# Reshaping a two-helix minibinder against a TetR family regulator

A tyrosine projects from one of the target's helices into the middle of the binding site, offering a broad ring for nonpolar side chains to settle against. The target is a TetR family transcriptional regulator from Actinomycetes, and the binder is a 73-residue miniprotein with two helices.

Target sequence: MTARGTEETPAVPGLGGAAAPSDALGEQILDAAREQFMTFGLRRSTVDDVAKRARVSRVTVYRRIGNKDSLVSACLLREYRRFVMEVDEAVAELPTTEDRLVEGFAAVLRHIREHPLIGGLLRLEPETMLPFLTVESGPAFLAIRGYLAGRLREARRLEGLPESDPTPVAELMVRITVSFLLNPVSCFELDDDTQVRDFARRCLVPLLAA

Starting binder sequence: MRDDDDDDEEREEEEARSALQRFFLEVARLFMEEWGEHIEETGLDPETRRQFEDFRRRYEEWAREFERRRRRR

This is the structural model for those sequences.
Amino acid sequence: MTARGTEETPAVPGLGGAAAPSDALGEQILDAAREQFMTFGLRRSTVDDVAKRARVSRVTVYRRIGNKDSLVSACLLREYRRFVMEVDEAVAELPTTEDRLVEGFAAVLRHIREHPLIGGLLRLEPETMLPFLTVESGPAFLAIRGYLAGRLREARRLEGLPESDPTPVAELMVRITVSFLLNPVSCFELDDDTQVRDFARRCLVPLLAA
Amino acid sequence: MRDDDDDDEEREEEEARSALQRFFLEVARLFMEEWGEHIEETGLDPETRRQFEDFRRRYEEWAREFERRRRRR
């Protein structure tokens, strides 16, 4: 962590419920929102529905989180942050790029399996979700690819491997991950970590040498 | 008689779509921040910096387009 504090990187808007130390109420509301959205989707869910599930008033939800747009965004961003943290924890102490790839992939598939908000919304509201995972995925896709390519480039440099442009490999990894999100049918059991790791070692690790 | 229900359903669809677009733009911004921090931690290779700045410019265009669409409502 740099000594520059938080002002150099803009904070995520929409998570502005800054009462974090005693923010059990905010977590309660977001838990209710997650359950509501997983059950009934985004379109048919209202702030009032979430308030009832959380056992708080509508005014409380508006005051702590905001309107429906803010509530949906905050809930999804919390899922995103949990996803990132889970992957980071899975790879944090691993010494090699190979091990990080294998465990990172396993962590991604485990998250899809065990915390299925995005997958559930895809099944409940495919017309709403599919564009953002396909034809309108450009912003997120390019950002994730650029980030991943940067990490691969540094890993190769630290391992003394020849320089090459890792962007094509990064693209394949993002596309493979999105493909499993969109369609979990597979030639191996996605809910069996041993098989997931074996797939990564046989099929993904060789891409690192490309 | 159910014209109000149809209008409400259309509004609900648009709110969901707008929230999702905002979410995916925020995901892109968060990865952009991580990308920038990684570049600073490992050094500013000119090619990597150029790729990052090209993406930042495109992200700003997407964000402006999102705001324009939202205001036309």

All structures and binding changes described here are computed predictions, not measurements. Each mutant is built from, and compared with, the parent sequence, meaning the best design so far. Target residues are labelled as such, and all others belong to the binder.

## 1. Glu13Lys and Ala28Tyr

Per the model, Glu13Lys with Ala28Tyr probably impairs recognition of the target severely. In the parent's first helix, Glu13 lies against target Arg43 and Ala28 against target Pro139. The mutant cannot be placed reliably, so explanations are tentative: lysine may repel the arginine, and tyrosine may not fit where a methyl group sits. Neither substitution is kept.

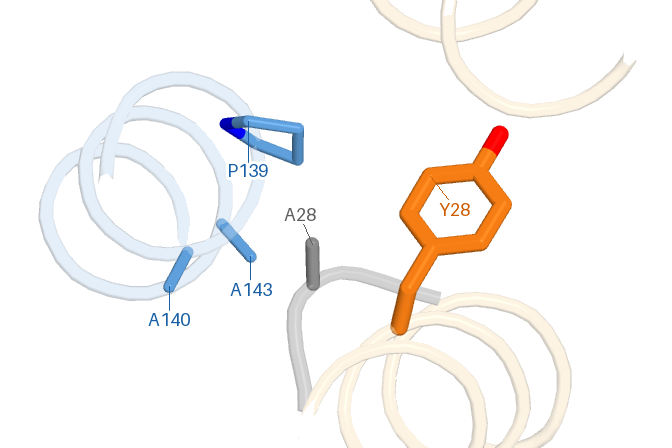
Ala28Tyr near target Pro139, Ala140 and Ala143, with the old side chain in gray, the new one in orange and target residues in blue. Here and below, any dashes link polar atoms that lie close in one sampled model; only those that persist from model to model count as bonds in the text.

## 2. Glu12Arg and Leu30Glu

The Glu12Arg and Leu30Glu changes seem to help predicted binding. Like the leucine it replaces, Glu30 rests on the central tyrosine, target Tyr80, but it adds a salt bridge to target Arg81. Arg12 lies against target Arg43, which Glu12 only grazes. The new charge pair is a plausible source of the gain, although either substitution could contribute. This mutant becomes the parent sequence.

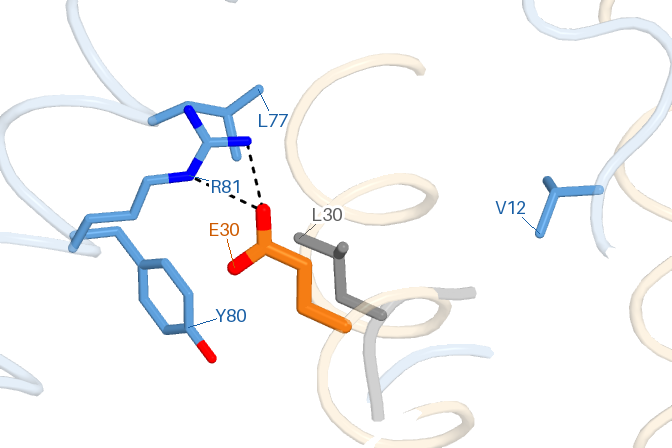
Leu30Glu with target Val12, Leu77, Tyr80 and Arg81.

## 3. Glu30Lys and Glu34Val

Against the parent sequence, Glu30Lys with Glu34Val is predicted to give a much poorer binder. Lys30 still touches target Tyr80, but the salt bridge is gone and a positive charge now sits near target Arg81. Val34 keeps the glutamate's contact with target Tyr147, though valine's branching suits helices poorly. Both effects may matter, and the parent stands.

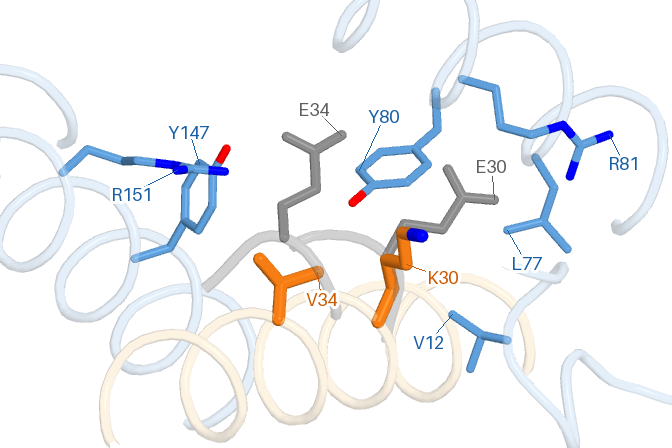
Glu30Lys and Glu34Val with target Tyr80, Arg81, Tyr147 and Arg151.

## 4. Ala16Arg and Glu26Met

Ala16Arg with Glu26Met makes predicted binding weaker. Ala16 touches target Leu42, while the longer arginine also reaches target Arg43, bringing like charges together. Met26 meets the same target Leu15 and Leu77 as the glutamate. Repulsion at position 16 may outweigh the hydrogen bonds gained elsewhere, and the pair is discarded.

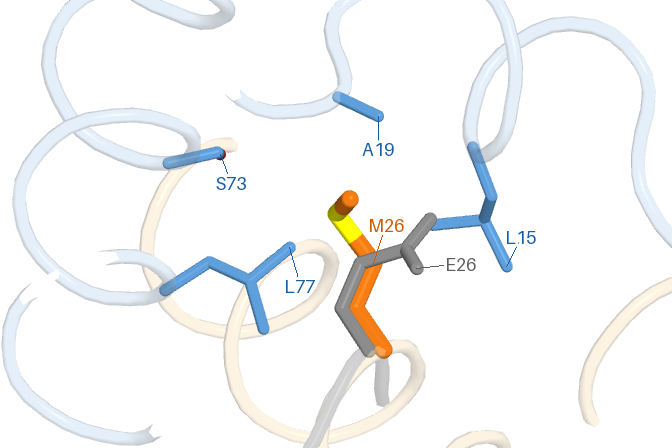
Glu26Met with target Leu15, Ala19, Ser73 and Leu77.

## 5. Glu34Tyr and Thr42Ile

Glu34Tyr with Thr42Ile is flagged for a possible large loss of predicted affinity. Glu34 sits against target Tyr147 and Thr42 against target Glu154, whereas their replacements hardly reach the target. The binder shifts, and His38 loses its hydrogen bond to the backbone of target Gly150. Extra bulk may unseat this end of the first helix. The parent is retained.

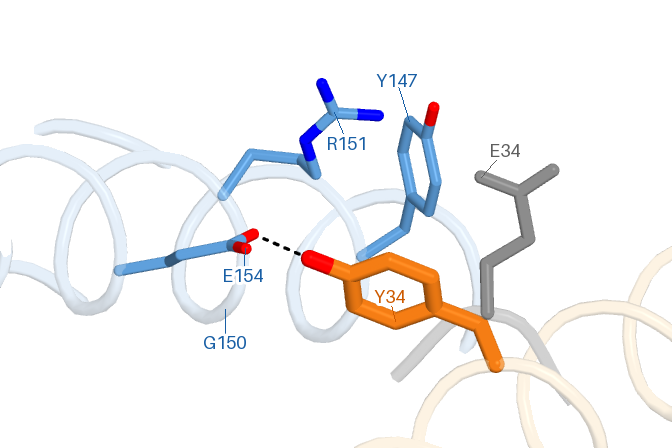
Glu34Tyr with target Tyr147, Gly150, Arg151 and Glu154.

## 6. Ala16Val, Ala28Gly, Glu30Asn and Arg70Met

This mutant combines Ala16Val, Ala28Gly, Glu30Asn and Arg70Met, and it is predicted to bind about as tightly as the parent sequence. Val16 adds contact with target Arg43, Gly28 gives up target Pro139, and Met70 loses a glancing touch on target Asp69. Asn30 stays on target Tyr80 without the salt bridge, so that bridge appears either dispensable or compensated here. None of these substitutions carries forward.

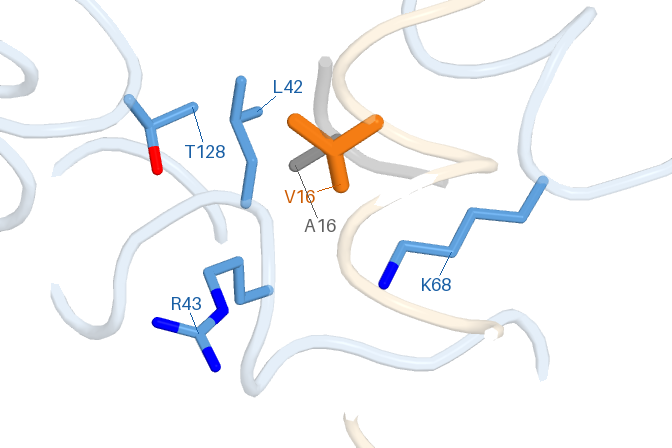
Ala16Val with target Leu42, Arg43, Lys68 and Thr128.

## 7. Arg17Phe and Tyr59Leu

Per the model, Arg17Phe with Tyr59Leu probably impairs recognition. Arg17 only brushes target Phe132, whereas Phe17 lies against both it and target Glu136. On the second helix, position 59 touches target Val12 with either side chain. Elsewhere, Arg22 loses its salt bridge to target Asp69 and Trp35 leaves target Tyr147, which may cost more than the new ring gains. The parent stays.

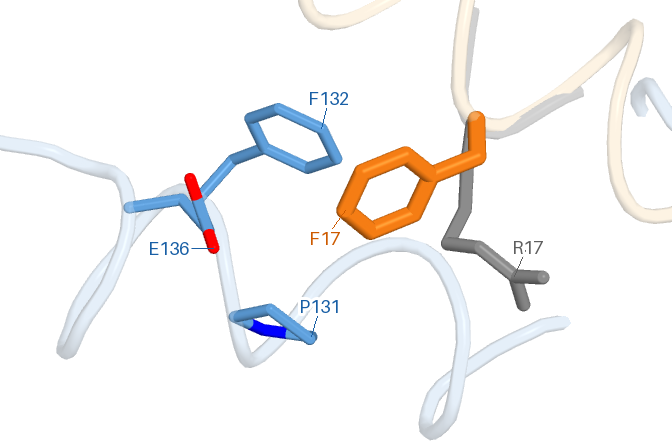
Arg17Phe with target Pro131, Phe132 and Glu136.

## 8. Leu25Glu and Glu30His

The Leu25Glu and Glu30His changes seem to hurt modelled binding badly. Leu25 covers target Leu15 and Pro139, a nonpolar patch ill suited to a carboxylate, and Glu25 finds no lasting partner. His30 trades the salt bridge for a hydrogen bond to target Tyr80 and contacts with target Leu15 and Val84. The binder shifts despite these new contacts, and both substitutions are dropped.

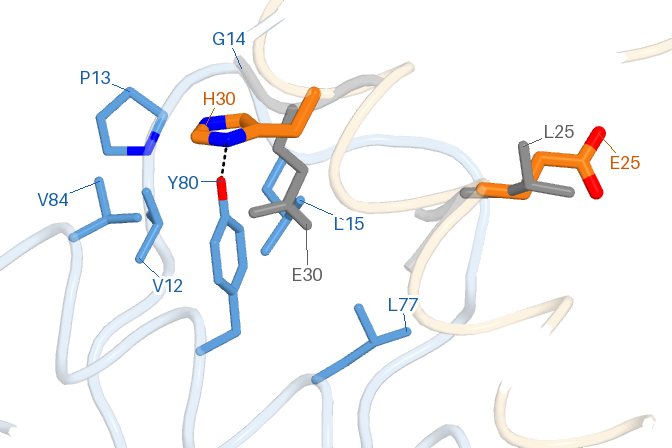
Leu25Glu and Glu30His with target Leu15, Leu77, Tyr80 and Val84.

## 9. Glu34Pro, Arg58Glu, Tyr59Ile and Ala63Val

Against the parent sequence, Glu34Pro, Arg58Glu, Tyr59Ile and Ala63Val together are predicted to leave a far poorer binder. Position 34 still meets target Tyr147, position 59 moves from target Val12 to target Pro139, and positions 58 and 63 make little or no contact. These contacts hardly explain the loss. Proline lacks the backbone hydrogen that a helix needs, so it may distort the first helix. The parent is unchanged.

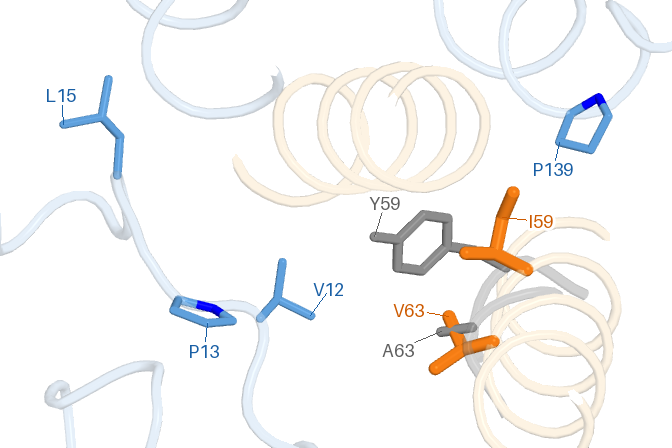
Tyr59Ile and Ala63Val with target Val12, Pro13, Leu15 and Pro139.

## 10. Glu34Ala and Thr48Ser

Glu34Ala with Thr48Ser makes predicted binding stronger. Ala34 keeps the contact with target Tyr147, and Ser48, on the second helix, keeps the hydrogen bond to target Arg153, so no new contact accounts for the gain. Alanine favors helices more than glutamate, valine, tyrosine or proline does, which fits the results at position 34, but the serine may also contribute. Both enter the parent sequence.

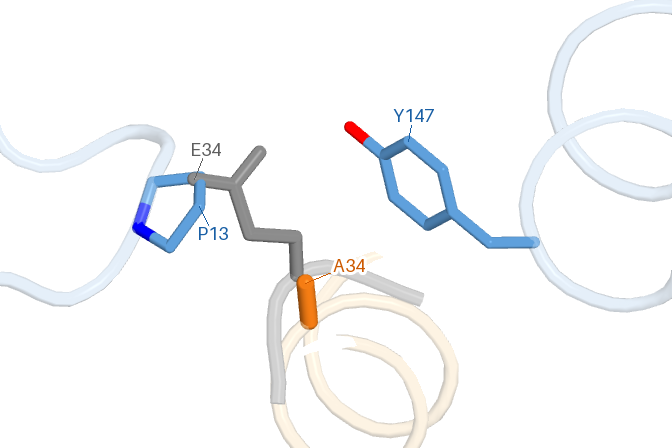
Glu34Ala with target Pro13 and Tyr147.

## 11. Ser18Ala, Leu20Phe, Leu25Lys and Ala28Trp

Ser18Ala, Leu20Phe, Leu25Lys and Ala28Trp are jointly flagged for a possible steep fall in predicted affinity. Ala18 loses a faint contact with target Asp69, and Phe20 adds target Leu76 to the leucine's partners. Positions 25 and 28 both leave target Pro139, with Trp28 lying on target Ala140 and Ile144 instead. The binder shifts, perhaps wedged by the large ring. All four are rejected.

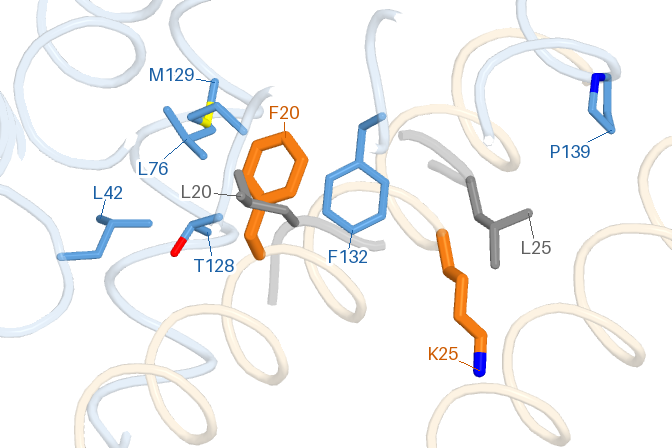
Leu20Phe and Leu25Lys with target Leu42, Leu76, Thr128, Met129, Phe132 and Pro139.

## 12. Glu30Met and Trp35Gln

Here Glu30Met and Trp35Gln are evaluated, and the mutant is predicted to bind much more loosely than the parent sequence. Met30 touches target Tyr80 but cannot form the salt bridge to target Arg81. Trp35 spans target Ala143, Gly146 and Tyr147, while Gln35 reaches only the glycine. Because Asn30 is tolerated in mutant 6, the lost ring is a likely contributor, though it is never tested alone. The parent stands.

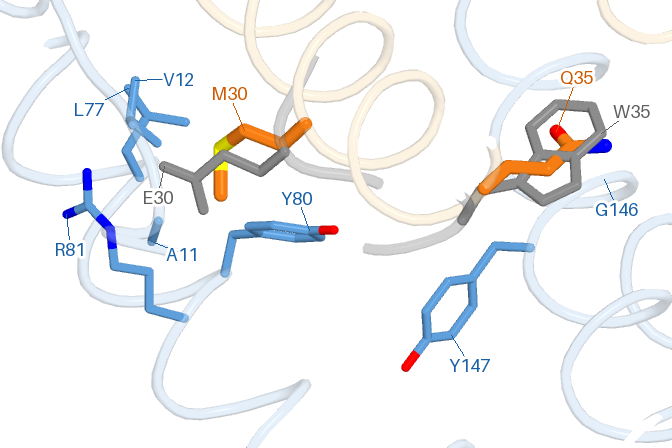
Glu30Met and Trp35Gln with target Tyr80, Arg81, Gly146 and Tyr147.

## 13. Phe55Ile and Trp62Ile

Per the model, Phe55Ile with Trp62Ile probably impairs recognition. From the second helix, Phe55 covers target Leu142 and Ala143, and Trp62 covers target Pro139 and Leu142. Ile55 retains only the leucine and Ile62 only the proline, while Ser48 loses its hydrogen bond to target Arg153. Isoleucine is nonpolar but apparently lacks the reach of these rings, which are kept.

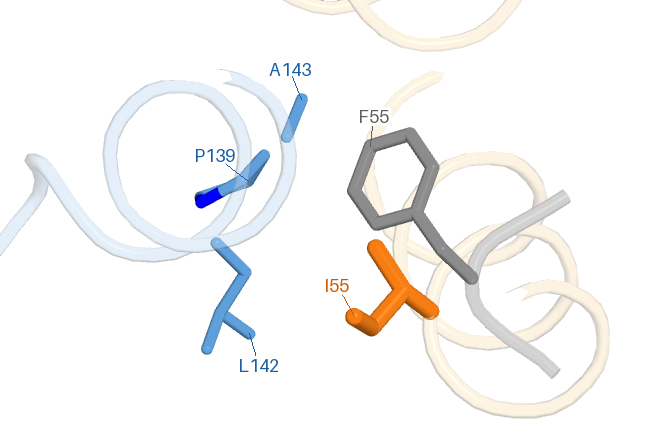
Phe55Ile with target Pro139, Leu142 and Ala143.

## 14. Glu13Asp, Arg17His, Glu26Leu and Phe66Tyr

The Glu13Asp, Arg17His, Glu26Leu and Phe66Tyr changes seem to help predicted binding. Asp13 preserves the salt bridge to target Arg43. His17 stays on target Phe132 and adds a hydrogen bond to target Glu136, which the phenylalanine side chain of mutant 7 cannot form. Leu26 replaces a charge beside target Leu77 and also touches target Leu15.

Phe66 has no stable partner, but Tyr66 rests on target Leu15 and hydrogen-bonds to target Asp69. That aspartate loses its salt bridge with Arg22 while gaining hydrogen bonds from Ser18 and the Ala19 backbone. Better matching of polar and nonpolar groups may explain the gain, though no single substitution can be credited. All four join the parent sequence.

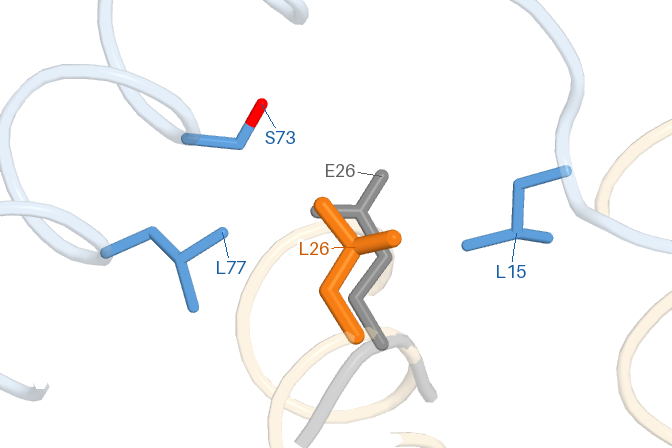
Glu26Leu with target Leu15, Ser73 and Leu77.

## 15. Phe31Leu and Glu41Arg

Against the parent sequence, Phe31Leu with Glu41Arg is predicted to leave binding about unchanged. Leu31 holds target Ala143 and Ile144 but loses the phenylalanine's contacts with target Tyr80 and Tyr147. Position 41, previously out of contact, now puts a positive charge near target Arg151. A new hydrogen bond from His38 to target Glu154 may offset these apparent costs. The parent is retained.

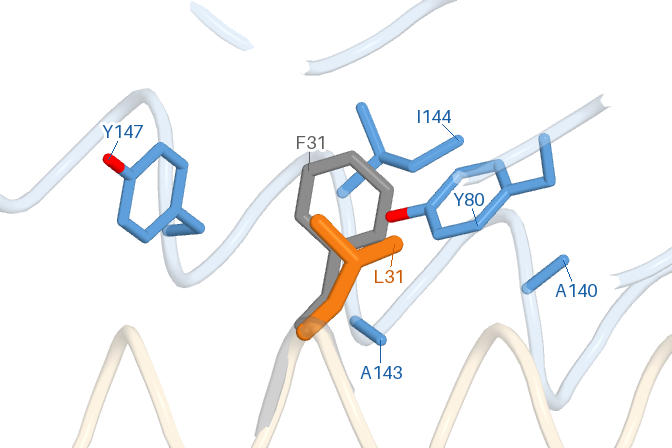
Phe31Leu with target Tyr80, Ala140, Ala143, Ile144 and Tyr147.

## 16. His38Phe and Ala63Val

His38Phe with Ala63Val makes little difference to predicted binding. Phe38 lies on target Gly150, Arg151 and Glu154 as histidine does, but without the hydrogen bonds to the first two. Val63 meets target Val12, Gly14 and Leu15, where alanine only skims the leucine. Gains and losses may cancel, or both may be small. Neither substitution is adopted.

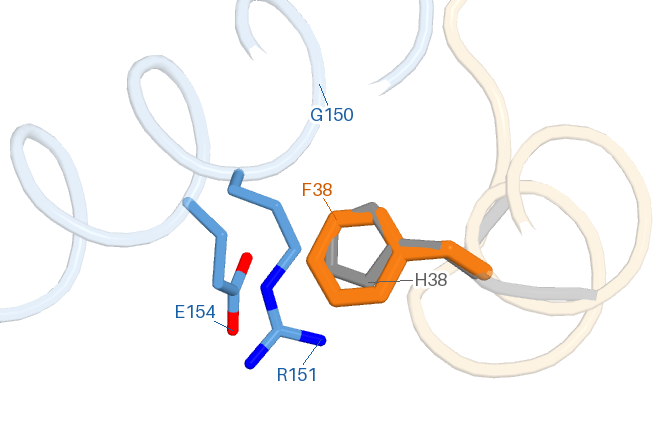
His38Phe with target Gly150, Arg151 and Glu154.

## 17. Leu20Ile and Leu25Ile

Leu20Ile with Leu25Ile is flagged for a possible major loss of predicted affinity. Ile20 keeps target Leu42, Met129 and Phe132 but loses target Thr128, and Ile25 lets go of target Leu15 and Pro139. The hydrogen bond from Ser18 to target Asp69 also disappears. Isoleucine matches leucine in size but branches nearer the backbone, suggesting that shape matters at one or both positions. The leucines stay.

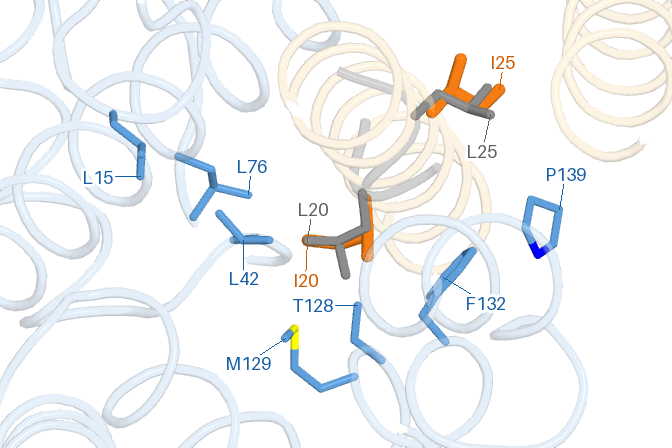
Leu20Ile and Leu25Ile with target Leu15, Leu42, Thr128, Met129, Phe132 and Pro139.

## What this target wants from a binder

The best design is mutant 14, which is predicted to bind far better than the start and has a confidently modelled interface. It carries Glu12Arg, Glu13Asp, Arg17His, Glu26Leu, Leu30Glu, Glu34Ala, Thr48Ser and Phe66Tyr.

Final binder sequence: MRDDDDDDEERRDEEAHSALQRFFLLVAREFMEAWGEHIEETGLDPESRRQFEDFRRRYEEWAREYERRRRRR

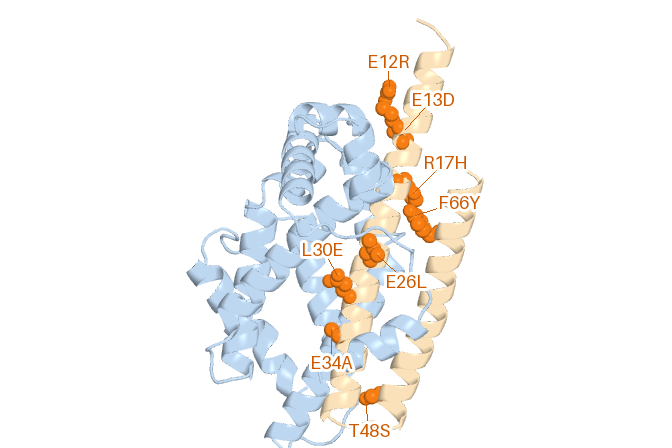
The final complex, with the target in pale blue, the binder in pale orange and side chains that differ from the start as orange spheres.

Since substitutions always come in groups here, preferences at single positions are inferences. The predictions favor a nonpolar face on the first helix: Leu20 against target Met129 and Phe132, Leu25 and Leu26 around target Leu15, and Phe23, Val27 and Phe31 around target Tyr80, with leucine apparently tolerated at 31. Along the target helix from Gly138 to Tyr147, they favor broad aromatic rings at binder positions 35, 55 and 62, a small residue at 28 and alanine at 34.

Around this core, the predictions favor complementary polar groups. Acids at 13 and 30 pair with target Arg43 and Arg81, although asparagine at 30 is tolerated in one combination. His17, Ser48 and Tyr66 supply hydrogen bonds to target Glu136, Arg153 and Asp69, respectively.

The substitutions to avoid are those that accompany predicted losses: positive charges at 13, 16 or 30, large rings at 28, valine, tyrosine or proline at 34, smaller side chains at 35, 55 and 62, and replacement of the leucines at 20 and 25, even by isoleucine.